Biochemist: The site is a stretch of greasy helical side chains bordered by acids and bases, so a binder has to cover hydrocarbon while accommodating charges of both signs. What are the two proteins?

The target is the Tetracyclin repressor-like C-terminal domain-containing protein from Paenibacillus soyae, possibly just one domain of it: MPQIESSMPRFHQPLQLARNTAVEADDGYLALREDAVAAHGRFAALIQSILDKGVDNGELQPDMGTEAVASFIVSSIEGGVMSSRLTQDNKHVEFVIQHIGLVLSAYKIRD

The starting design is a 68-residue minibinder: MSEELKELLKEAMGGGAETAIEAILAILEEILEAVEEEEEGDEDEEEVRERIRERLEAIFKIIEYHLS

Backbone model:
């Protein structure tokens, strides 16, 4: 029995929008796929850098594992977006964002 | 720029790493909503693109501030 998701006309629209701004460089159609993968890695690295600054500044616990937490944040957002698009209900990404906040609060150093 | 976005930027600039990440994620959620509005409706594509562009710029400003 065909599923309605398998007939959906589009997917990954936020990533597609970011790729469209990069298309003005004439260098290659194939670079657009690599740009999407690189964008995932760059986003995780940027989140990790902010977490590392929080550790260095005494705001976040030094043993929290900033690489692991950054990976969790980005992977959770991607999963929440996928679930929200599949079900056409944004609650899934909202749940993810709420729980990322709980994780960050758990690692916050108390005054 | 919308008043909500200005408030998120102000909170991100005045807070630490936790506040910055929470603001980035809230702005990301607004981008996802704007994409949905374009897909569902008759929204002016240029207005939606401008809303998305403003929010992407805001995310990068938060990142630059906290990494400087």
């Amino acid at each position: 029995m065909p599923q309605i998701e398998s007939s959906m006309p589009r997917f990954h629209q936020p990533l597609q929008l970011a790729r469209n701004t990069a298309v003005e460089a004439d260098d290659g159609y194939l670079a657009l796929r690599e740009d999407a993968v690189a964008a995932h890695g760059r986003f995780a690295a940027l989140i990790q850098s902010i977490l590392d600054k929080g550790v260095d500044n005494g705001e976040l616990q030094p043993d929290m594992g900033t690489e692991a937490v950054a990976s969790f944040i980005v992977s959770s957002i991607e999963g929440g977006v996928m679930s929200s698009r599949l079900t056409q209900d944004n609650k899934h990404v909202e749940f993810v964002i709420q729980h990322i906040g709980l994780v960050l609060s758990a690692y916050k150093i108390r005054d | 720029m919308s008043e909500e976005l200005k408030e998120l930027l102000k909170e991100a600039m005045g807070g630490g790493a936790e506040t910055a990440i929470e603001a980035i994620l809230a702005i990301l959620e607004e981008i996802l909503e704007a994409v949905e509005e374009e897909e569902e409706g008759d929204e002016d594509e240029e207005e939606v693109r401008e809303r998305i562009r403003e929010r992407l710029e805001a995310i990068f400003k938060i990142i630059e501030y906290h990494l400087s």

Structural biologist: The binder lays its second helix along the site, with some help from its third. Every structure here, and every gain, loss or lack of change, is a computational estimate rather than a measurement. Each step makes one or more substitutions in the current lead, initially the starting design, and is judged against it.

Biochemist: If the I21->M variant were made, would it be predicted to lose its grip?

Structural biologist: Yes, its modelled grip loosens. I21, on the binder's second helix, nestles against target I50, L51 and L104. With methionine, no reliable pose emerges. I infer that a compact, branched side chain suits this patch better than a long, flexible one.

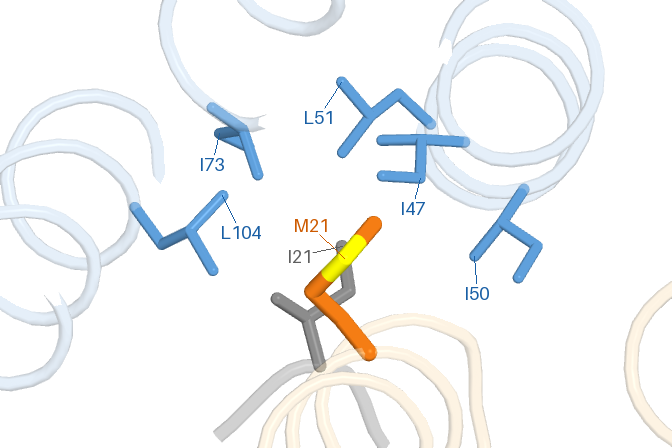
I21->M near target I50, L51 and L104, with the old side chain gray, the new one orange and target residues blue. Here and below, any dashes link polar atoms that lie close in one sampled model; the text counts only contacts that most of the models share.

Biochemist: Suppose I21->Y and L67->N were present. Would we expect a poorer binder?

Structural biologist: Yes, a poorer one, with no dependable placement. Tyrosine may crowd the same patch, while asparagine puts a polar amide where L67, on the third helix, meets target S49 and I50. Either could be responsible.

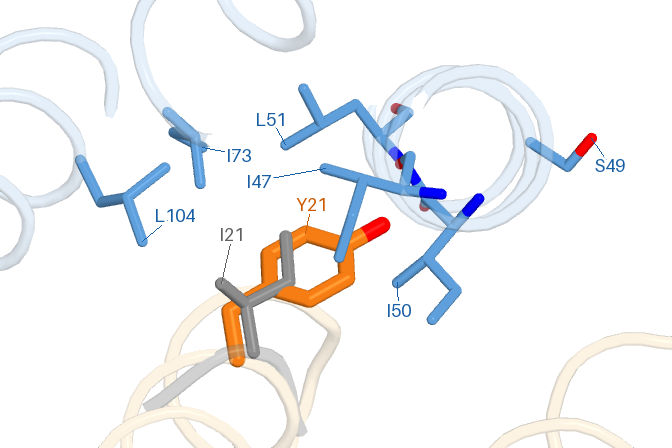
I21->Y laid onto the earlier pose, near target I50, L51 and L104.

Biochemist: Do E33->K and E39->K together improve predicted binding?

Structural biologist: No, they make it worse, and the pose becomes uncertain. Both sit on the second helix. E33 only grazes target N90, but E39 forms salt bridges with target R10 and R85. Lysine there could turn attraction into repulsion, though the pair doesn't isolate that.

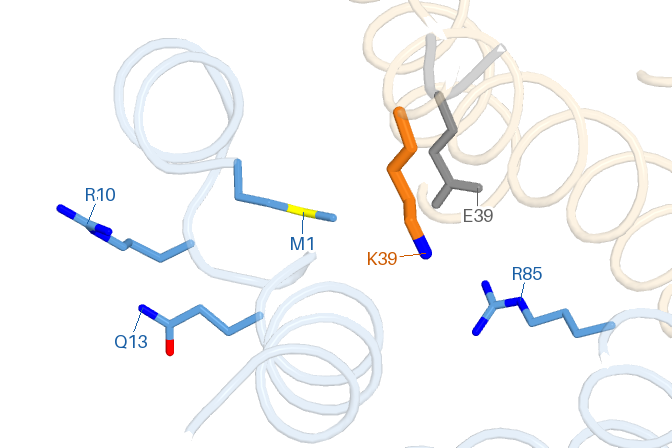
E39->K with target R10, Q13 and R85.

Biochemist: Would the L25->K variant be expected to bind better or worse than the current lead?

Structural biologist: Worse, in the prediction. L25, midway along the second helix, rests on target I77, I97 and I100. The variant finds no convincing pose, presumably because burying a charge among those isoleucines is costly.

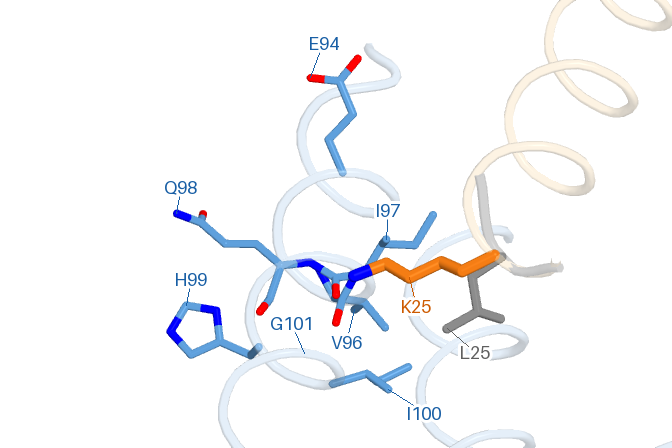
L25->K laid onto the earlier pose, near target I97 and I100.

Biochemist: Is the V35->Y variant a weaker or stronger partner in the model?

Structural biologist: Weaker, it appears. V35, farther along that helix, has no consistent contact with the target, yet the tyrosine variant cannot be placed with confidence. The contacts don't explain it.

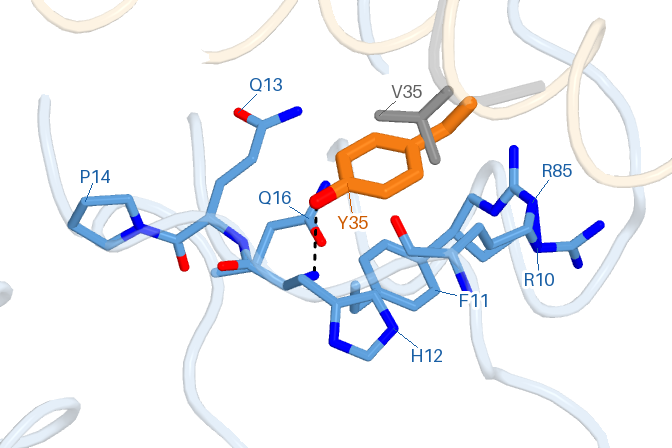
V35->Y with target R10, P14 and R85.

Biochemist: Is E29->K likely to strengthen binding?

Structural biologist: Yes, by a large predicted margin, and it becomes the current lead. E29, on the second helix, touches target I97 but lies near the like charge of target E94. Lysine forms a salt bridge with E94 and lies against V93 and I97. Binder I21 also gains target I73, and binder L32 gains target R85. Replacing repulsion with attraction probably helps seat the whole helix.

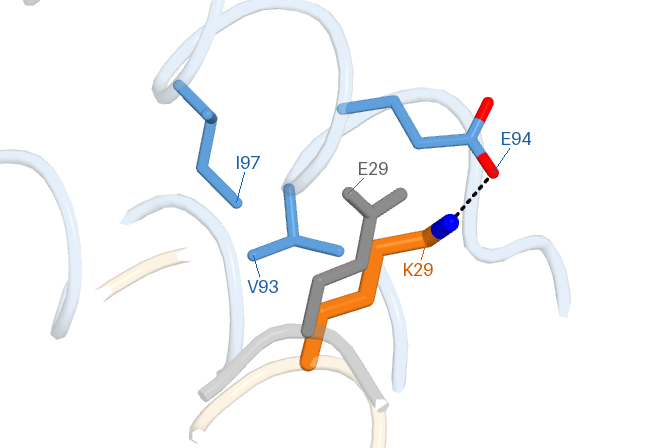
E29->K with target V93, E94 and I97.

Biochemist: With K29->E and K61->M, would the modelled grip loosen?

Structural biologist: Yes, greatly, and no trustworthy pose remains. K61, on the third helix, has no regular target contact. Restoring the acid that faces target E94 is the likelier cause, given the previous step, although methionine may contribute.

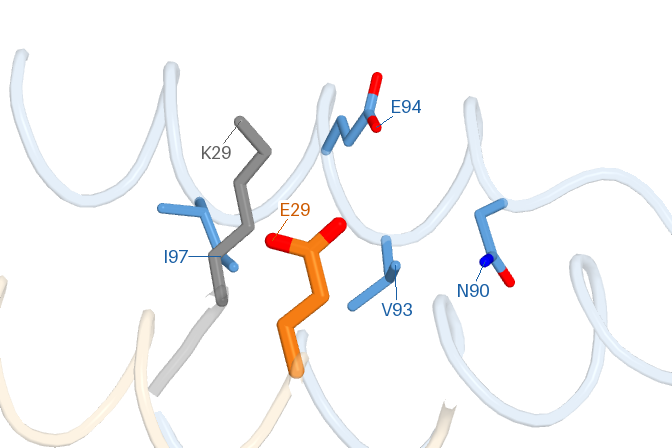
K29->E with target N90, V93, E94 and I97.

Biochemist: Suppose A17->I and I21->G were present. Would it be a poorer binder, computationally?

Structural biologist: Yes, a much poorer one, without a credible pose. A17, early in the second helix, touches target I50 and hydrogen bonds through its backbone to target E59. Isoleucine might crowd that spot, while glycine removes the side chain covering target I47, I50, L51, I73 and L104 and tends to destabilize helices. Their effects can't be separated.

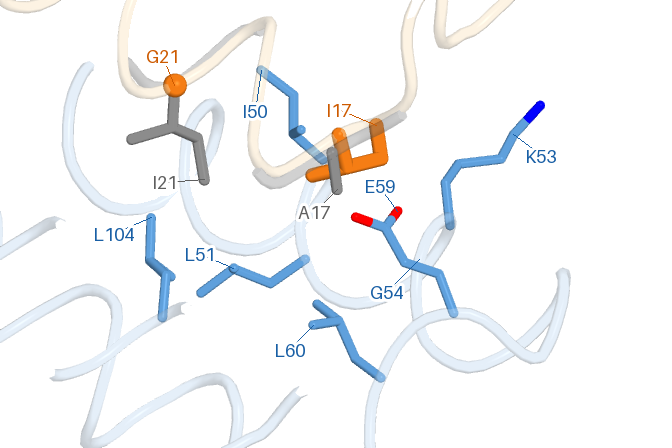
A17->I and I21->G laid onto the earlier pose, near target I50, L51, E59 and L104.

Biochemist: Does E18->L improve predicted binding?

Structural biologist: No, it makes it far worse. Binder E18 sits near the like charge of target E59, but touches target L104 and forms a salt bridge with K108. Leucine keeps the backbone hydrogen bond to E59, touches L104 and K108, and adds target L60. The salt bridge goes, as do the contacts of I21 with target I73 and L32 with target R85. The helix may sit less well overall.

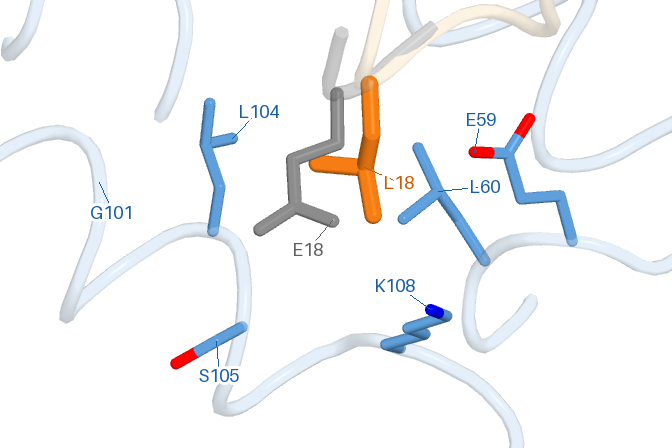
E18->L with target E59, L60, L104 and K108.

Biochemist: Would I24->S be expected to bind better or worse than the current lead?

Structural biologist: Much worse, by the prediction. I24, on the second helix, leans on target F43. The variant adopts a different pose, with serine against target I50. A small polar group probably cannot replace the hydrocarbon covering that aromatic ring.

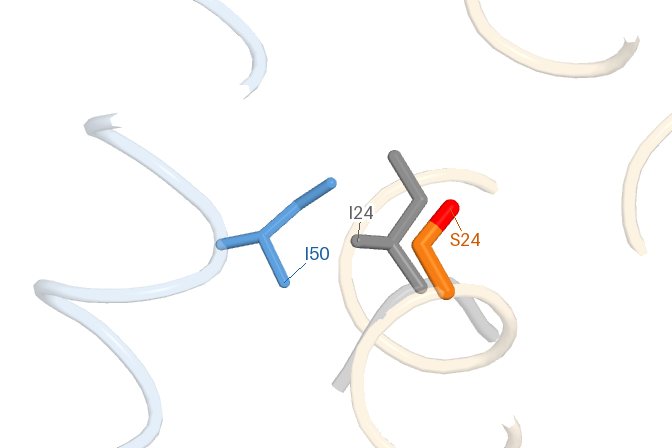
I24->S with target I50, the old binder laid onto the new pose.

Biochemist: With K29->R and E40->S, is it a weaker or stronger partner?

Structural biologist: Far weaker, the model suggests. Arginine keeps the salt bridge to target E94 and the contact with I97, but loses V93. The pose shifts, and binder E18, I21 and L32 lose contact with target K108, I73 and R85, respectively. Position 40, late in the second helix, has no steady contact either way. Arginine's broader head may fit poorly, but serine could instead weaken the helix.

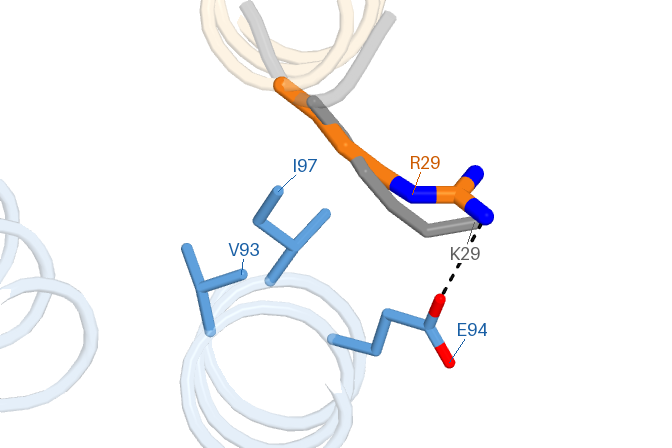
K29->R with target V93, E94 and I97.

Biochemist: Is E39->M likely to strengthen binding?

Structural biologist: No, it is predicted to weaken it greatly. Methionine gives up the salt bridge to target R85 and finds no lasting contact in return. I21 again loses target I73, and L32 loses R85. The acid seems to secure this end of the helix, which fits the earlier lysine result.

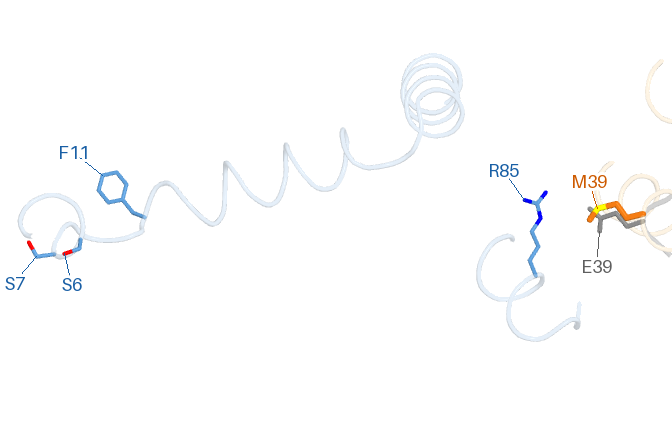
E39->M with target F11 and R85.

Biochemist: If E18->P and L67->D were made, would the predicted grip loosen?

Structural biologist: Yes, severely. The pose changes, and neither new residue stays in touch with the target. Position 18 loses target E59, L104 and K108, and position 67 loses S49 and I50. Proline may distort the backbone, and aspartate is a poor partner for I50, but neither is tested alone.

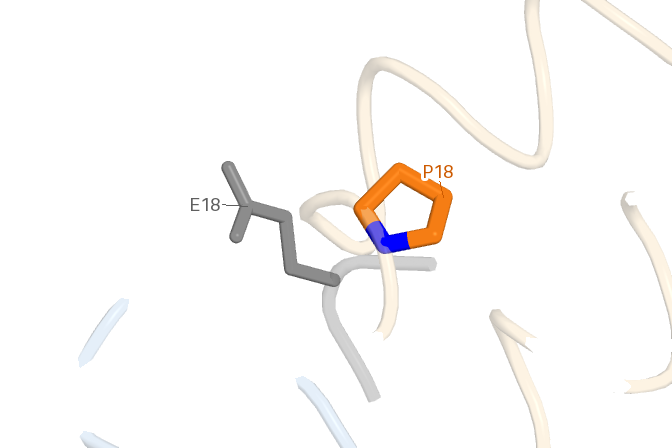
E18->P, with the old binder laid onto the new pose and no target residue close enough to draw.

Biochemist: Suppose E18->I and F60->M were present. Would we expect a poorer binder?

Structural biologist: No, a better one is predicted, and both substitutions enter the current lead. Isoleucine gives up the salt bridge and the acidic clash, keeps the backbone bond to target E59, and touches target L60, L104 and K108. I21 loses target I73. Binder position 60, on the third helix, has no steady target contact before or after. Leucine at 18 had the same partners and fared badly, although here L32 retains target R85. Isoleucine's shape, the methionine, or both could account for the difference.

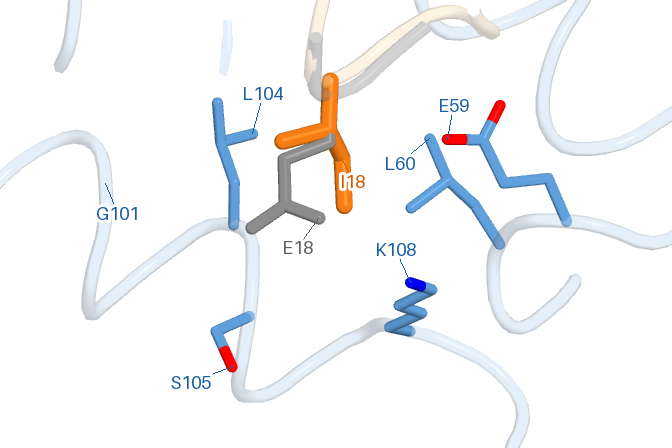
E18->I with target E59, L60, L104 and K108.

Biochemist: Do K29->H and L32->Y improve modelled binding?

Structural biologist: No, they make it worse. Histidine still touches target E94 and I97 and hydrogen bonds to N90, but the salt bridge disappears. Tyrosine at 32, a turn along the helix, leaves target P14 and spreads over V81, S84, R85, N90 and V93. The pose shifts: binder E33 replaces E36 in bonding to target N90, and binder H66 gains a backbone bond to target K53. The new contacts apparently don't repay the losses, whichever substitution is responsible.

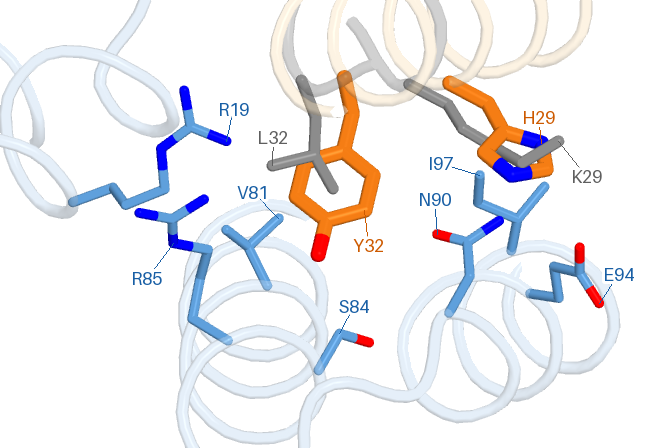
K29->H and L32->Y with target V81, R85, N90, E94 and I97.

Biochemist: Would I18->V with I31->M be expected to bind better or worse?

Structural biologist: Neither; the prediction is about the same, so the current lead stays. Valine loses target L60 but retains E59, L104 and K108. On the same helix, I31 just brushes target A18, whereas methionine reaches target P14. Both may be tolerated, or their effects may cancel.

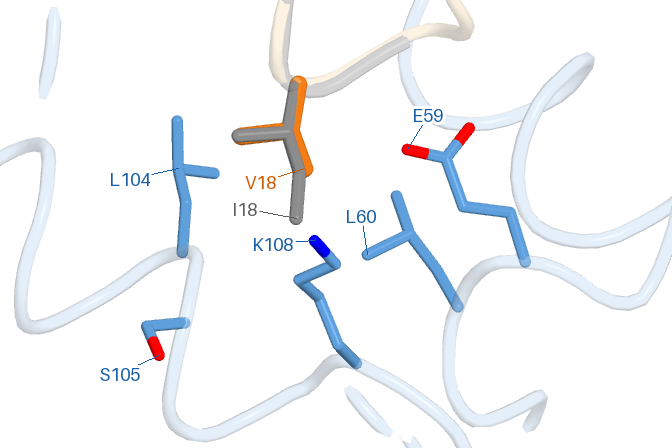
I18->V with target E59, L60, L104 and K108.

Biochemist: Is the A26->E variant a weaker or stronger partner in the model?

Structural biologist: Apparently neither, and it isn't carried forward. A26, on the second helix, has no regular target contact, and glutamate only skims target I97. Its charge presumably stays in solvent.

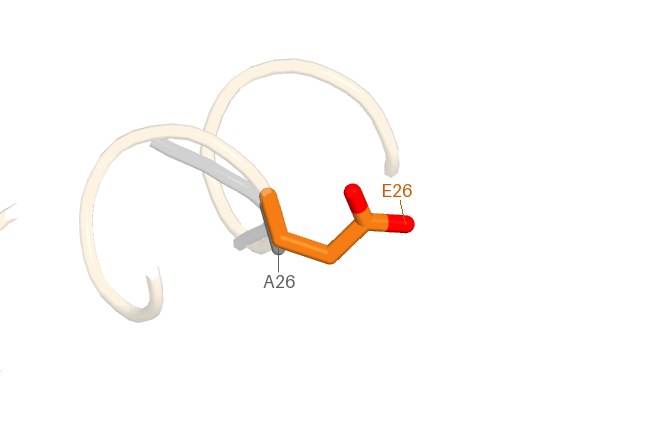
A26->E, with no target residue close enough to draw.

Biochemist: Is I21->S likely to strengthen binding?

Structural biologist: No, a large loss is predicted, with no reliable pose. Serine is probably too small and polar to cover target I47, I50, L51 and L104. Methionine also fell short here, so shape seems to matter alongside hydrophobicity.

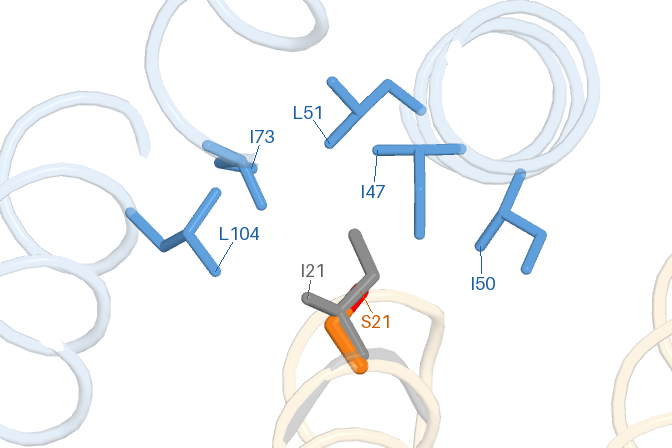
I21->S laid onto the earlier pose, near target I47, I50, L51 and L104.

Biochemist: Which design comes out best overall?

Structural biologist: The one carrying E18->I, E29->K and F60->M. It is predicted to bind far better than the start, with a confidently modelled interface.

Its sequence is: MSEELKELLKEAMGGGAITAIEAILAILKEILEAVEEEEEGDEDEEEVRERIRERLEAIMKIIEYHLS

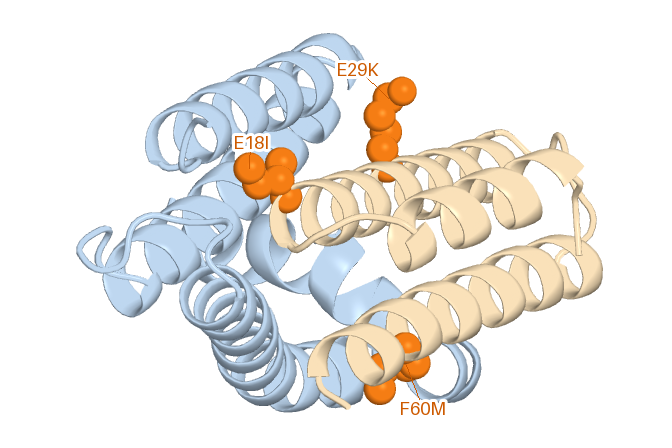
The final complex, with the target pale blue, the binder pale orange and side chains that differ from the start as orange spheres.

Biochemist: So what does this target want from a binder?

Structural biologist: The predictions favor a hydrophobic stripe along the second helix: isoleucine at 21 against target I47, I50, L51 and L104, isoleucine at 24 against F43, and leucine at 25 against I77, I97 and I100. Binder A17, L28, L32, I63 and L67 extend that surface, though none is tested alone. At 18 they favor isoleucine or valine over leucine, with the caveat that both come with other substitutions.

Around the stripe, they favor complementary charges: lysine at 29 facing target E94, and glutamate at 39 facing target R85. They argue against an acid at 29, losing the acid at 39, polar or charged side chains within the stripe, methionine at 21 and tyrosine at 35.